# Substitutions at the interface of a minibinder with a DUF5680 protein

The starting design was a 90-residue minibinder that laid three helices against its target, a DUF5680 domain-containing protein from Candidatus Dojkabacteria. All structures and binding outcomes described here were predicted by computer, and none was measured.

Target sequence: MDNMTLKNFIFEASTNTYASEDKNIRVKQSDSSTTIEYEKDDWKYHDNYFGGEPFGGREVVFYKEKPVWMMVYYGAVVVNEIVPDELYTVLTKALRSSTVDMPYRGPKELVDGEFRYVNELQGEVDNFSGEERIYKGDTLLYVAKYIGGLLDKS

Starting design: SRAERYLEKARRYLEHALRVIRRLAENGPDPADIAVARMILRPMEYYIDEAEDEDPELSEEVRELYDRYDELFHEVRKFAREAIREREEQ

In silico complex, binder last:
């Protein structure tokens, strides 16, 4: 297994989990978490998360039934007000600059009117950590923290 | 009530989801919009579930929101399939 094939599967899984014909791929668990899975050939993607807002969880990728990669995450809207739609607009613009190298990360910075997306990423697919934030002017609205990498690579 | 507050939160996420799905309908199957729609639909479903658990007798409003959620989920799924087909054709 190489890192480019892993990156391609991560990108595919993030898109294909919603493309599944099986409506029951989203499963509520007895611990109040929700699981989403996607499989193709020897690859399996597993996402398990808690909550609505804030939220947290983990993604794990399996190759030939062995866990090979994971990411844990926690995200929150950090104000008590209703977030404006522009938060999701700037997030979309930021995610649109994703590449196969980091298929679900935005750029280091993107400005859209009063809104600013920032992504402070360290490392690569094999060992990374980062934090994305969205501001309106000087006011922080949203933070998501993440960390992950390869598993059991010996 | 807590159940009513959960439903209010679900409706806020419904409004956000509708705007992202309109962009998908107008501009085509953009993977970034699909990813954001995914992020919005998760708390939407969560808050409908919590409202139902909190007050099972609010069944009509819960059913209406689940129906809306199902419609939005299928729309996002349709666009996700289109995005995959376009990528594979390139």
């Amino acid at each position: 297994m190489d890192n480019m094939t892993l990156k391609n599967f991560i990108f595919e899984a993030s898109t294909n989990t919603y493309a599944s014909e099986d409506k029951n791929i989203r499963v509520k668990q007895s611990d109040s978490s929700t699981t989403i899975e996607y499989e193709k050939d020897d690859w399996k993607y597993h996402d398990n998360y808690f909550g609505g807002e804030p939220f947290g969880g983990r993604e794990v990728v399996f190759y030939k039934e062995k866990p090979v990669w994971m990411m844990v995450y926690y995200g929150a809207v950090v104000v008590n007000e209703i977030v404006p739609d522009e938060l999701y607009t700037v997030l979309t613009k930021a995610l649109r600059s994703s590449t196969v190298d980091m298929p679900y990360r935005g750029p280091k910075e993107l400005v859209d009117g009063e809104f600013r997306y920032v992504n402070e990423l360290q490392g690569e697919v094999d060992n990374f950590s980062g934090e994305e934030r969205i501001y309106k002017g000087d006011t922080l609205l949203y933070v998501a923290k993440y960390i992950g990498g390869l598993l059991d690579k010996s | 009530s807590r159940a009513e507050r959960y439903l209010e939160k679900a409706r806020r996420y419904l409004e956000h989801a509708l705007r992202v799905i309109r962009r998908l309908a107008e501009n085509g199957p953009d993977p970034a919009d699909i990813a954001v729609a995914r992020m919005i639909l998760r708390p939407m479903e969560y808050y409908i579930d919590e409202a139902e658990d909190e007050d099972p007798e609010l069944s009509e409003e819960v059913r209406e929101l689940y129906d809306r959620y199902d419609e939005l989920f299928h729309e996002v799924r349709k666009f996700a399939r289109e995005a995959i087909r376009e990528r594979e054709e390139q």

Binder helix 1 and the start of helix 2 lay along the target helix bearing D85, Y88, T92 and R96. Helix 2 continued across the target's strands to its G51–E53 loop, while helix 3 covered target Y18–E21. Each mutant was made from, and compared with, the best design so far, termed the template.

## Helix 2 and its surroundings

The first mutant, D33Y, replaced a binder aspartate that hydrogen-bonded to target T92 and formed a salt bridge with R96. The substitution was predicted to be beneficial and entered the template. The tyrosine rested against both target residues and hydrogen-bonded to R96, suggesting that a broad ring with a polar tip more than repaid the lost charge pair.

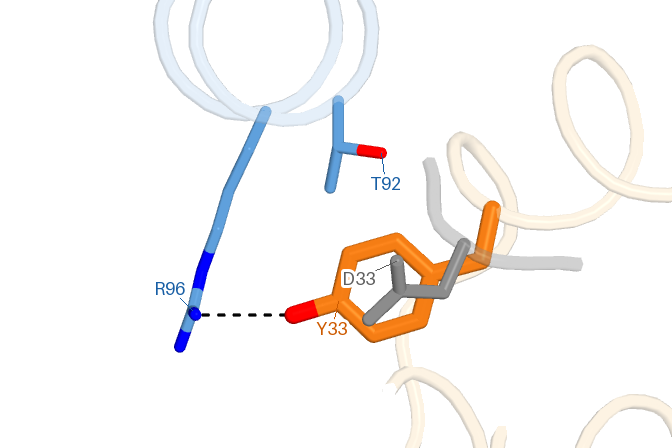
D33Y beside target T92 and R96, with the old side chain in gray, the new one in orange and target residues in blue. The close-ups each come from a single predicted structure, whose polar contacts are dashed; the text goes by what most predictions agree on, which may be fewer bonds.

Y46S, Y69F and F73Y together altered three binder aromatics: Y46 lay on target G51 and G52, Y69 hydrogen-bonded to target R26, and F73 touched target Y18 and R26. The modelled interaction got weaker, and the template was unchanged. S46 bonded to the backbone of target G52 and Y73 kept the same partners, but F69 met R26 without a hydrogen bond. Losing that bond or the ring at position 46 may have been responsible.

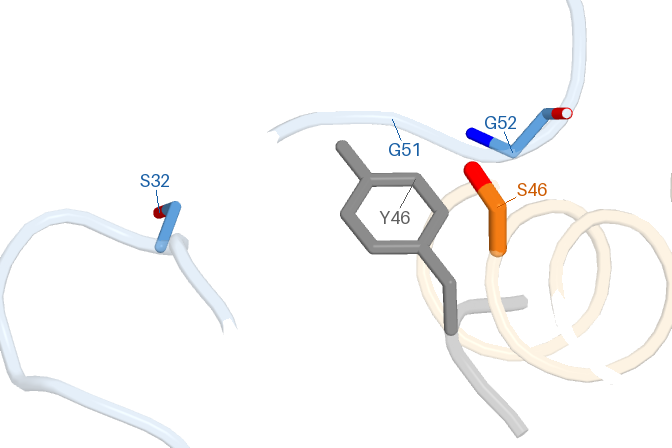
Y46S with target S32, G51 and G52.

The next mutant paired Y46S, at the same glycine loop, with A35R, where the alanine only grazed target L95. This pair was expected to hurt and was dropped. R35 reached target L95, the Y104 backbone and E132, forming a salt bridge with the last, but also approached the positive R105. S46 scarcely met the loop, and binder Y47 lost its hold there. Either charge repulsion or the loosened loop contact could explain the result.

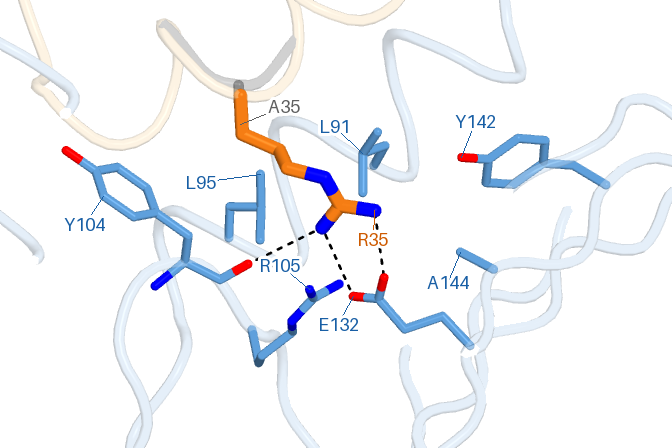
A35R among target L91, L95, Y104, R105, E132, Y142 and A144.

R42K changed an arginine that hydrogen-bonded to target Y18, paired with D47 and leaned on Y49. Predicted binding weakened, so arginine stayed. Lysine preserved the D47 and Y49 contacts but not the bond to Y18, perhaps because its single amino group bridges partners less readily than arginine's broad guanidinium.

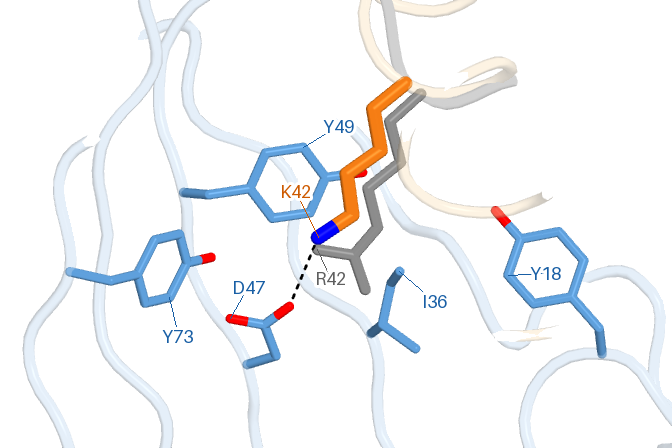
R42K with target Y18, I36, D47, Y49 and Y73.

A32Y enlarged an alanine that sat against target L95. The prediction was neutral, and the alanine was retained. The ring added contacts with target F11, R96 and Y104, while binder R42 lost its bond to target Y18, so gains and losses may have cancelled.

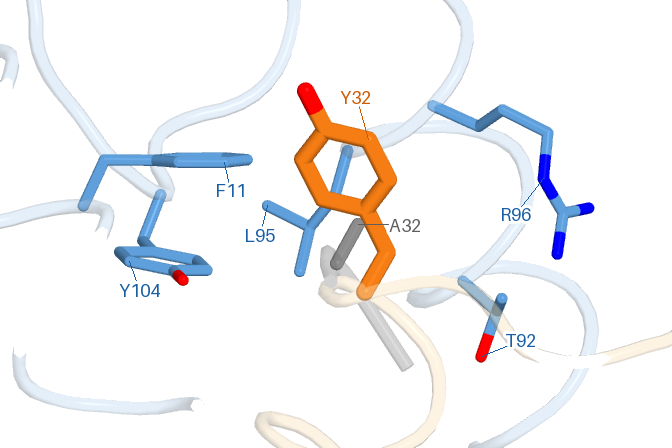
A32Y with target F11, T92, L95, R96 and Y104.

## The flanking helices

In helix 1, R12D reversed the charge of a residue resting on target I82. It was predicted to be strongly deleterious and was discarded. Aspartate made no stable target contact, and a salt bridge between binder E50 and target K28 also disappeared. Arginine's long hydrocarbon stem probably offered I82 a surface that the short aspartate could not.

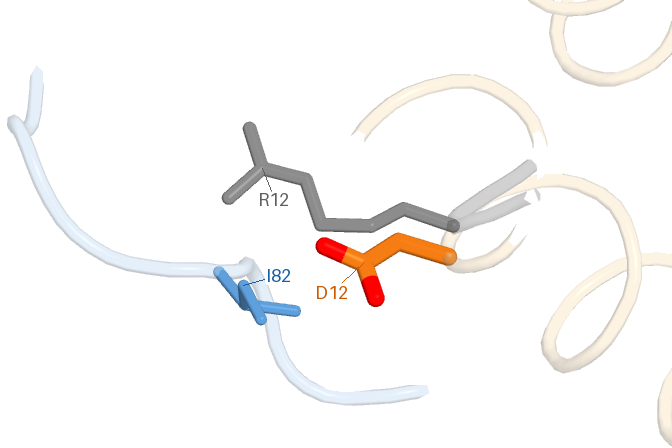
R12D beside target I82.

V20Q and F73Y were combined, changing a valine that touched target Y88 and the phenylalanine against target Y18 and R26. The modelled interaction got stronger, and both were carried forward. Q20 hydrogen-bonded to target T92, while binder Y73 kept only the Y18 contact. Binder Y13 and H16 also gained contacts along target I82–D85. A better-seated helix 1 was a plausible cause, although neither substitution was tested alone.

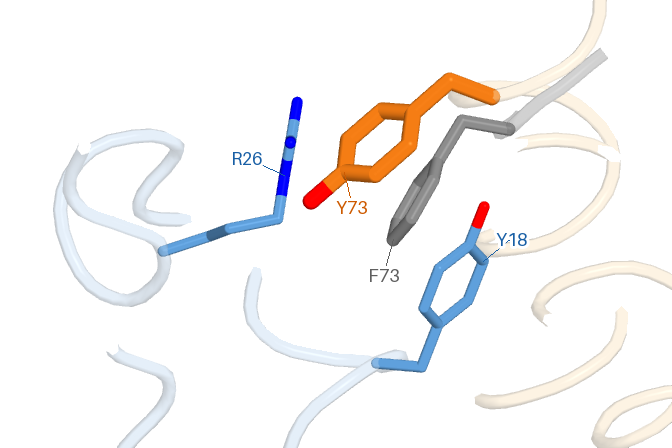
F73Y with target Y18 and R26.

## From the central patch to the glycine loop

A35R was then made by itself, in a template where the alanine contacted target Y104. It was expected to hurt and was not adopted. The arginine lay against target L95 and Y104, bonded to the Y104 backbone and paired with E132, yet again sat near R105. Repulsion, or the cost of removing water from a charged group, may have outweighed the added contacts in this setting.

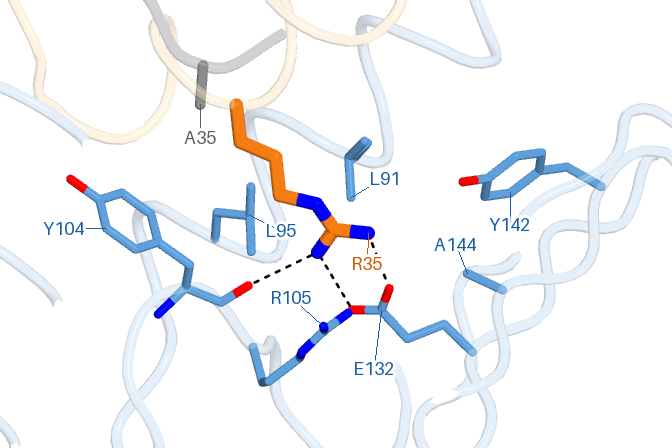
A35R surrounded by target L91, L95, Y104, R105, E132, Y142 and A144.

Another mutant joined A35R, beside target Y104, with P43A and Y46S, which replaced two residues lying on target G52. This combination was predicted to be beneficial and became the template. R35 touched target L95 and Y104 and remained near R105, without the E132 salt bridge. A43 only brushed the loop, S46 stayed on target G52, and binder Y13 shifted to hydrogen-bond with target Y88. Removing a proline from helix 2 may have let the binder settle differently and accommodate the arginine, but no mutant isolated P43A.

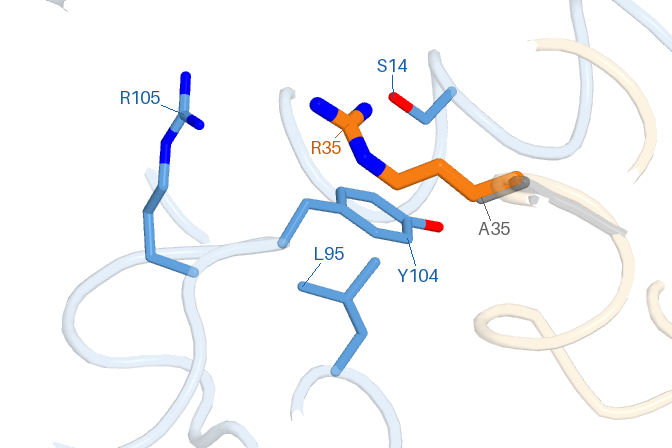
A35R with target S14, L95, Y104 and R105.

V36E and A43E introduced glutamates in place of a valine nestled among target Y88, L91 and T92 and an alanine at the edge of target G52 and E53. The modelled interaction became far weaker, and both were rejected. The mutant could not be placed reliably on the target, so its contacts were unknown. Burying a charge at position 36 and repelling target E53 from position 43 were both plausible penalties.

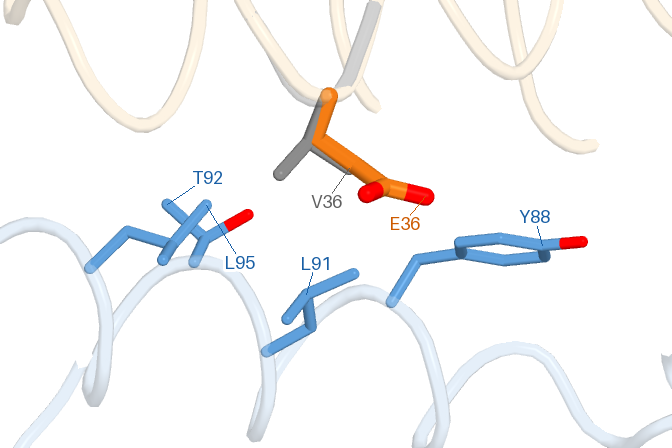
V36E, laid onto the template's pose, with target Y88, L91, T92 and L95.

S46Q lengthened the serine that rested on target G52. It was expected neither to help nor to hurt, and serine remained. Glutamine spanned target G51–E53 and hydrogen-bonded to the loop backbone, but those bonds may merely have replaced bonds to water.

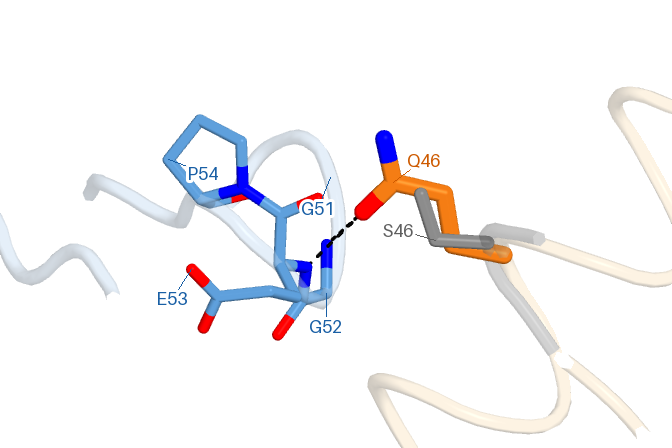
S46Q along target G51, G52, E53 and P54.

## Contacts with the target's helices

R12L, D30H and Y33W changed, respectively, the arginine on target I82, an aspartate paired with target R96, and the tyrosine over target T92 and R96. The set was predicted to be deleterious and was not kept. All the new side chains retained those neighbors, but the salt bridge from position 30 vanished, and binder K9 and Y13 lost their contacts with target I82 and Y88. The cost could have arisen at either site.

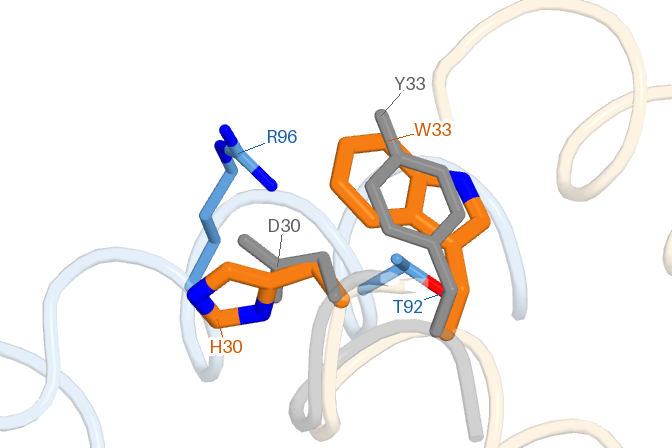
Y33W and D30H with target T92 and R96.

R38G removed a side chain lying against target Y18, while the accompanying M39Y replaced a methionine touching target Y88, L91 and Y142. Predicted binding was about the same, leaving the template in place. G38 hardly reached Y18, and Y39 kept only L91. The contacts did not explain why these losses were tolerated.

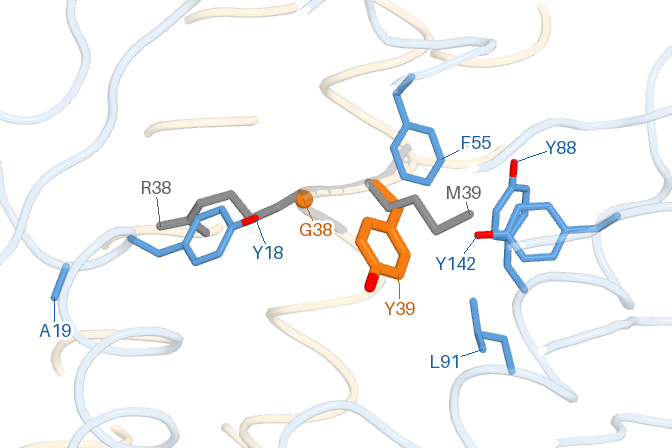
M39Y and R38G with target Y18, A19, F55, Y88, L91 and Y142.

R38K, I84R and R87A altered the same arginine on target Y18, an isoleucine against target T15 and N16, and an arginine paired with target E12. Their joint effect was predicted to be neutral, and none was retained. K38 held Y18 and bonded to its backbone, whereas R84 and A87 largely lost touch with the target. The end of helix 3 may have contributed little, or the new bond may have compensated.

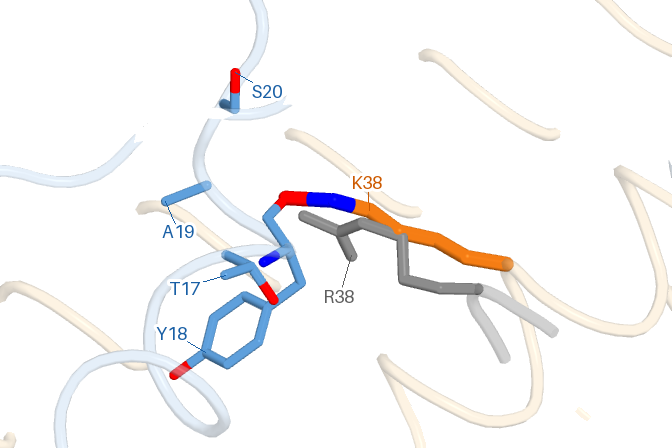
R38K with target T17, Y18, A19 and S20.

R19M exchanged an arginine that leaned on target D85. The modelled interaction was essentially unchanged, as was the template. Methionine made the same contact, suggesting that this position did not need a charge.

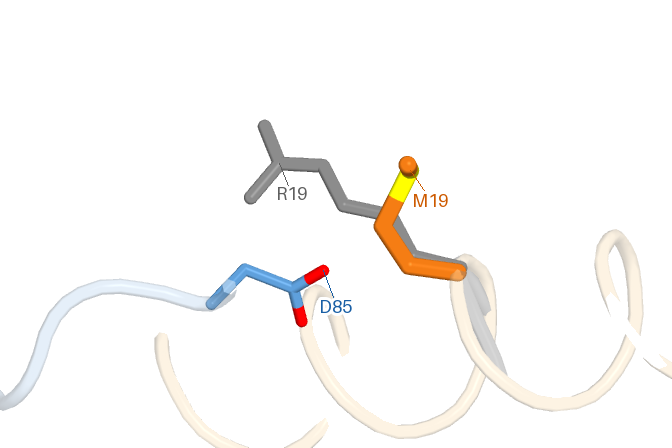
R19M beside target D85.

## The resulting interface

The best design was the template formed by adding A35R, P43A and Y46S to D33Y, V20Q and F73Y. It was predicted to bind far better than the starting design, and its interface was modelled with confidence.

Final design: SRAERYLEKARRYLEHALRQIRRLAENGPDPAYIRVARMILRAMESYIDEAEDEDPELSEEVRELYDRYDELYHEVRKFAREAIREREEQ

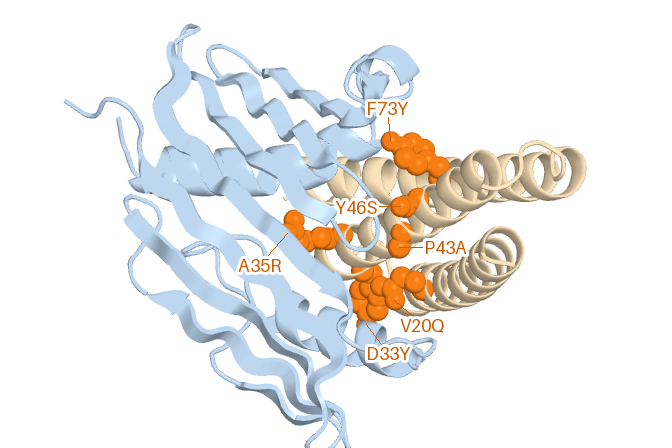
The whole final complex, with the target in pale blue, the binder in pale orange and side chains that differ from the start as orange spheres.

The predictions favored a binder that covered target Y88, L91 and T92 with nonpolar side chains, centered on binder V36 and supported by M39 and I40. Around this patch, they favored tyrosine over aspartate at binder position 33, a long side chain such as arginine at 12 against target I82, and arginine over lysine at 42 beside target D47. Evidence for glutamine at 20, tyrosine at 73, and keeping aspartate at 30 and tyrosine at 69 came only from combined substitutions. Arginine at 35 and serine at 46 were favored only together with alanine at 43.

Binder positions 19, 32, 38, 39, 84 and 87 tolerated the changes tried, and extra contacts at 32 or 46 brought no predicted gain. The predictions argued most strongly against aspartate at 12 and the pair of glutamates at 36 and 43, and also against introducing arginine at 35, near target R105, on its own.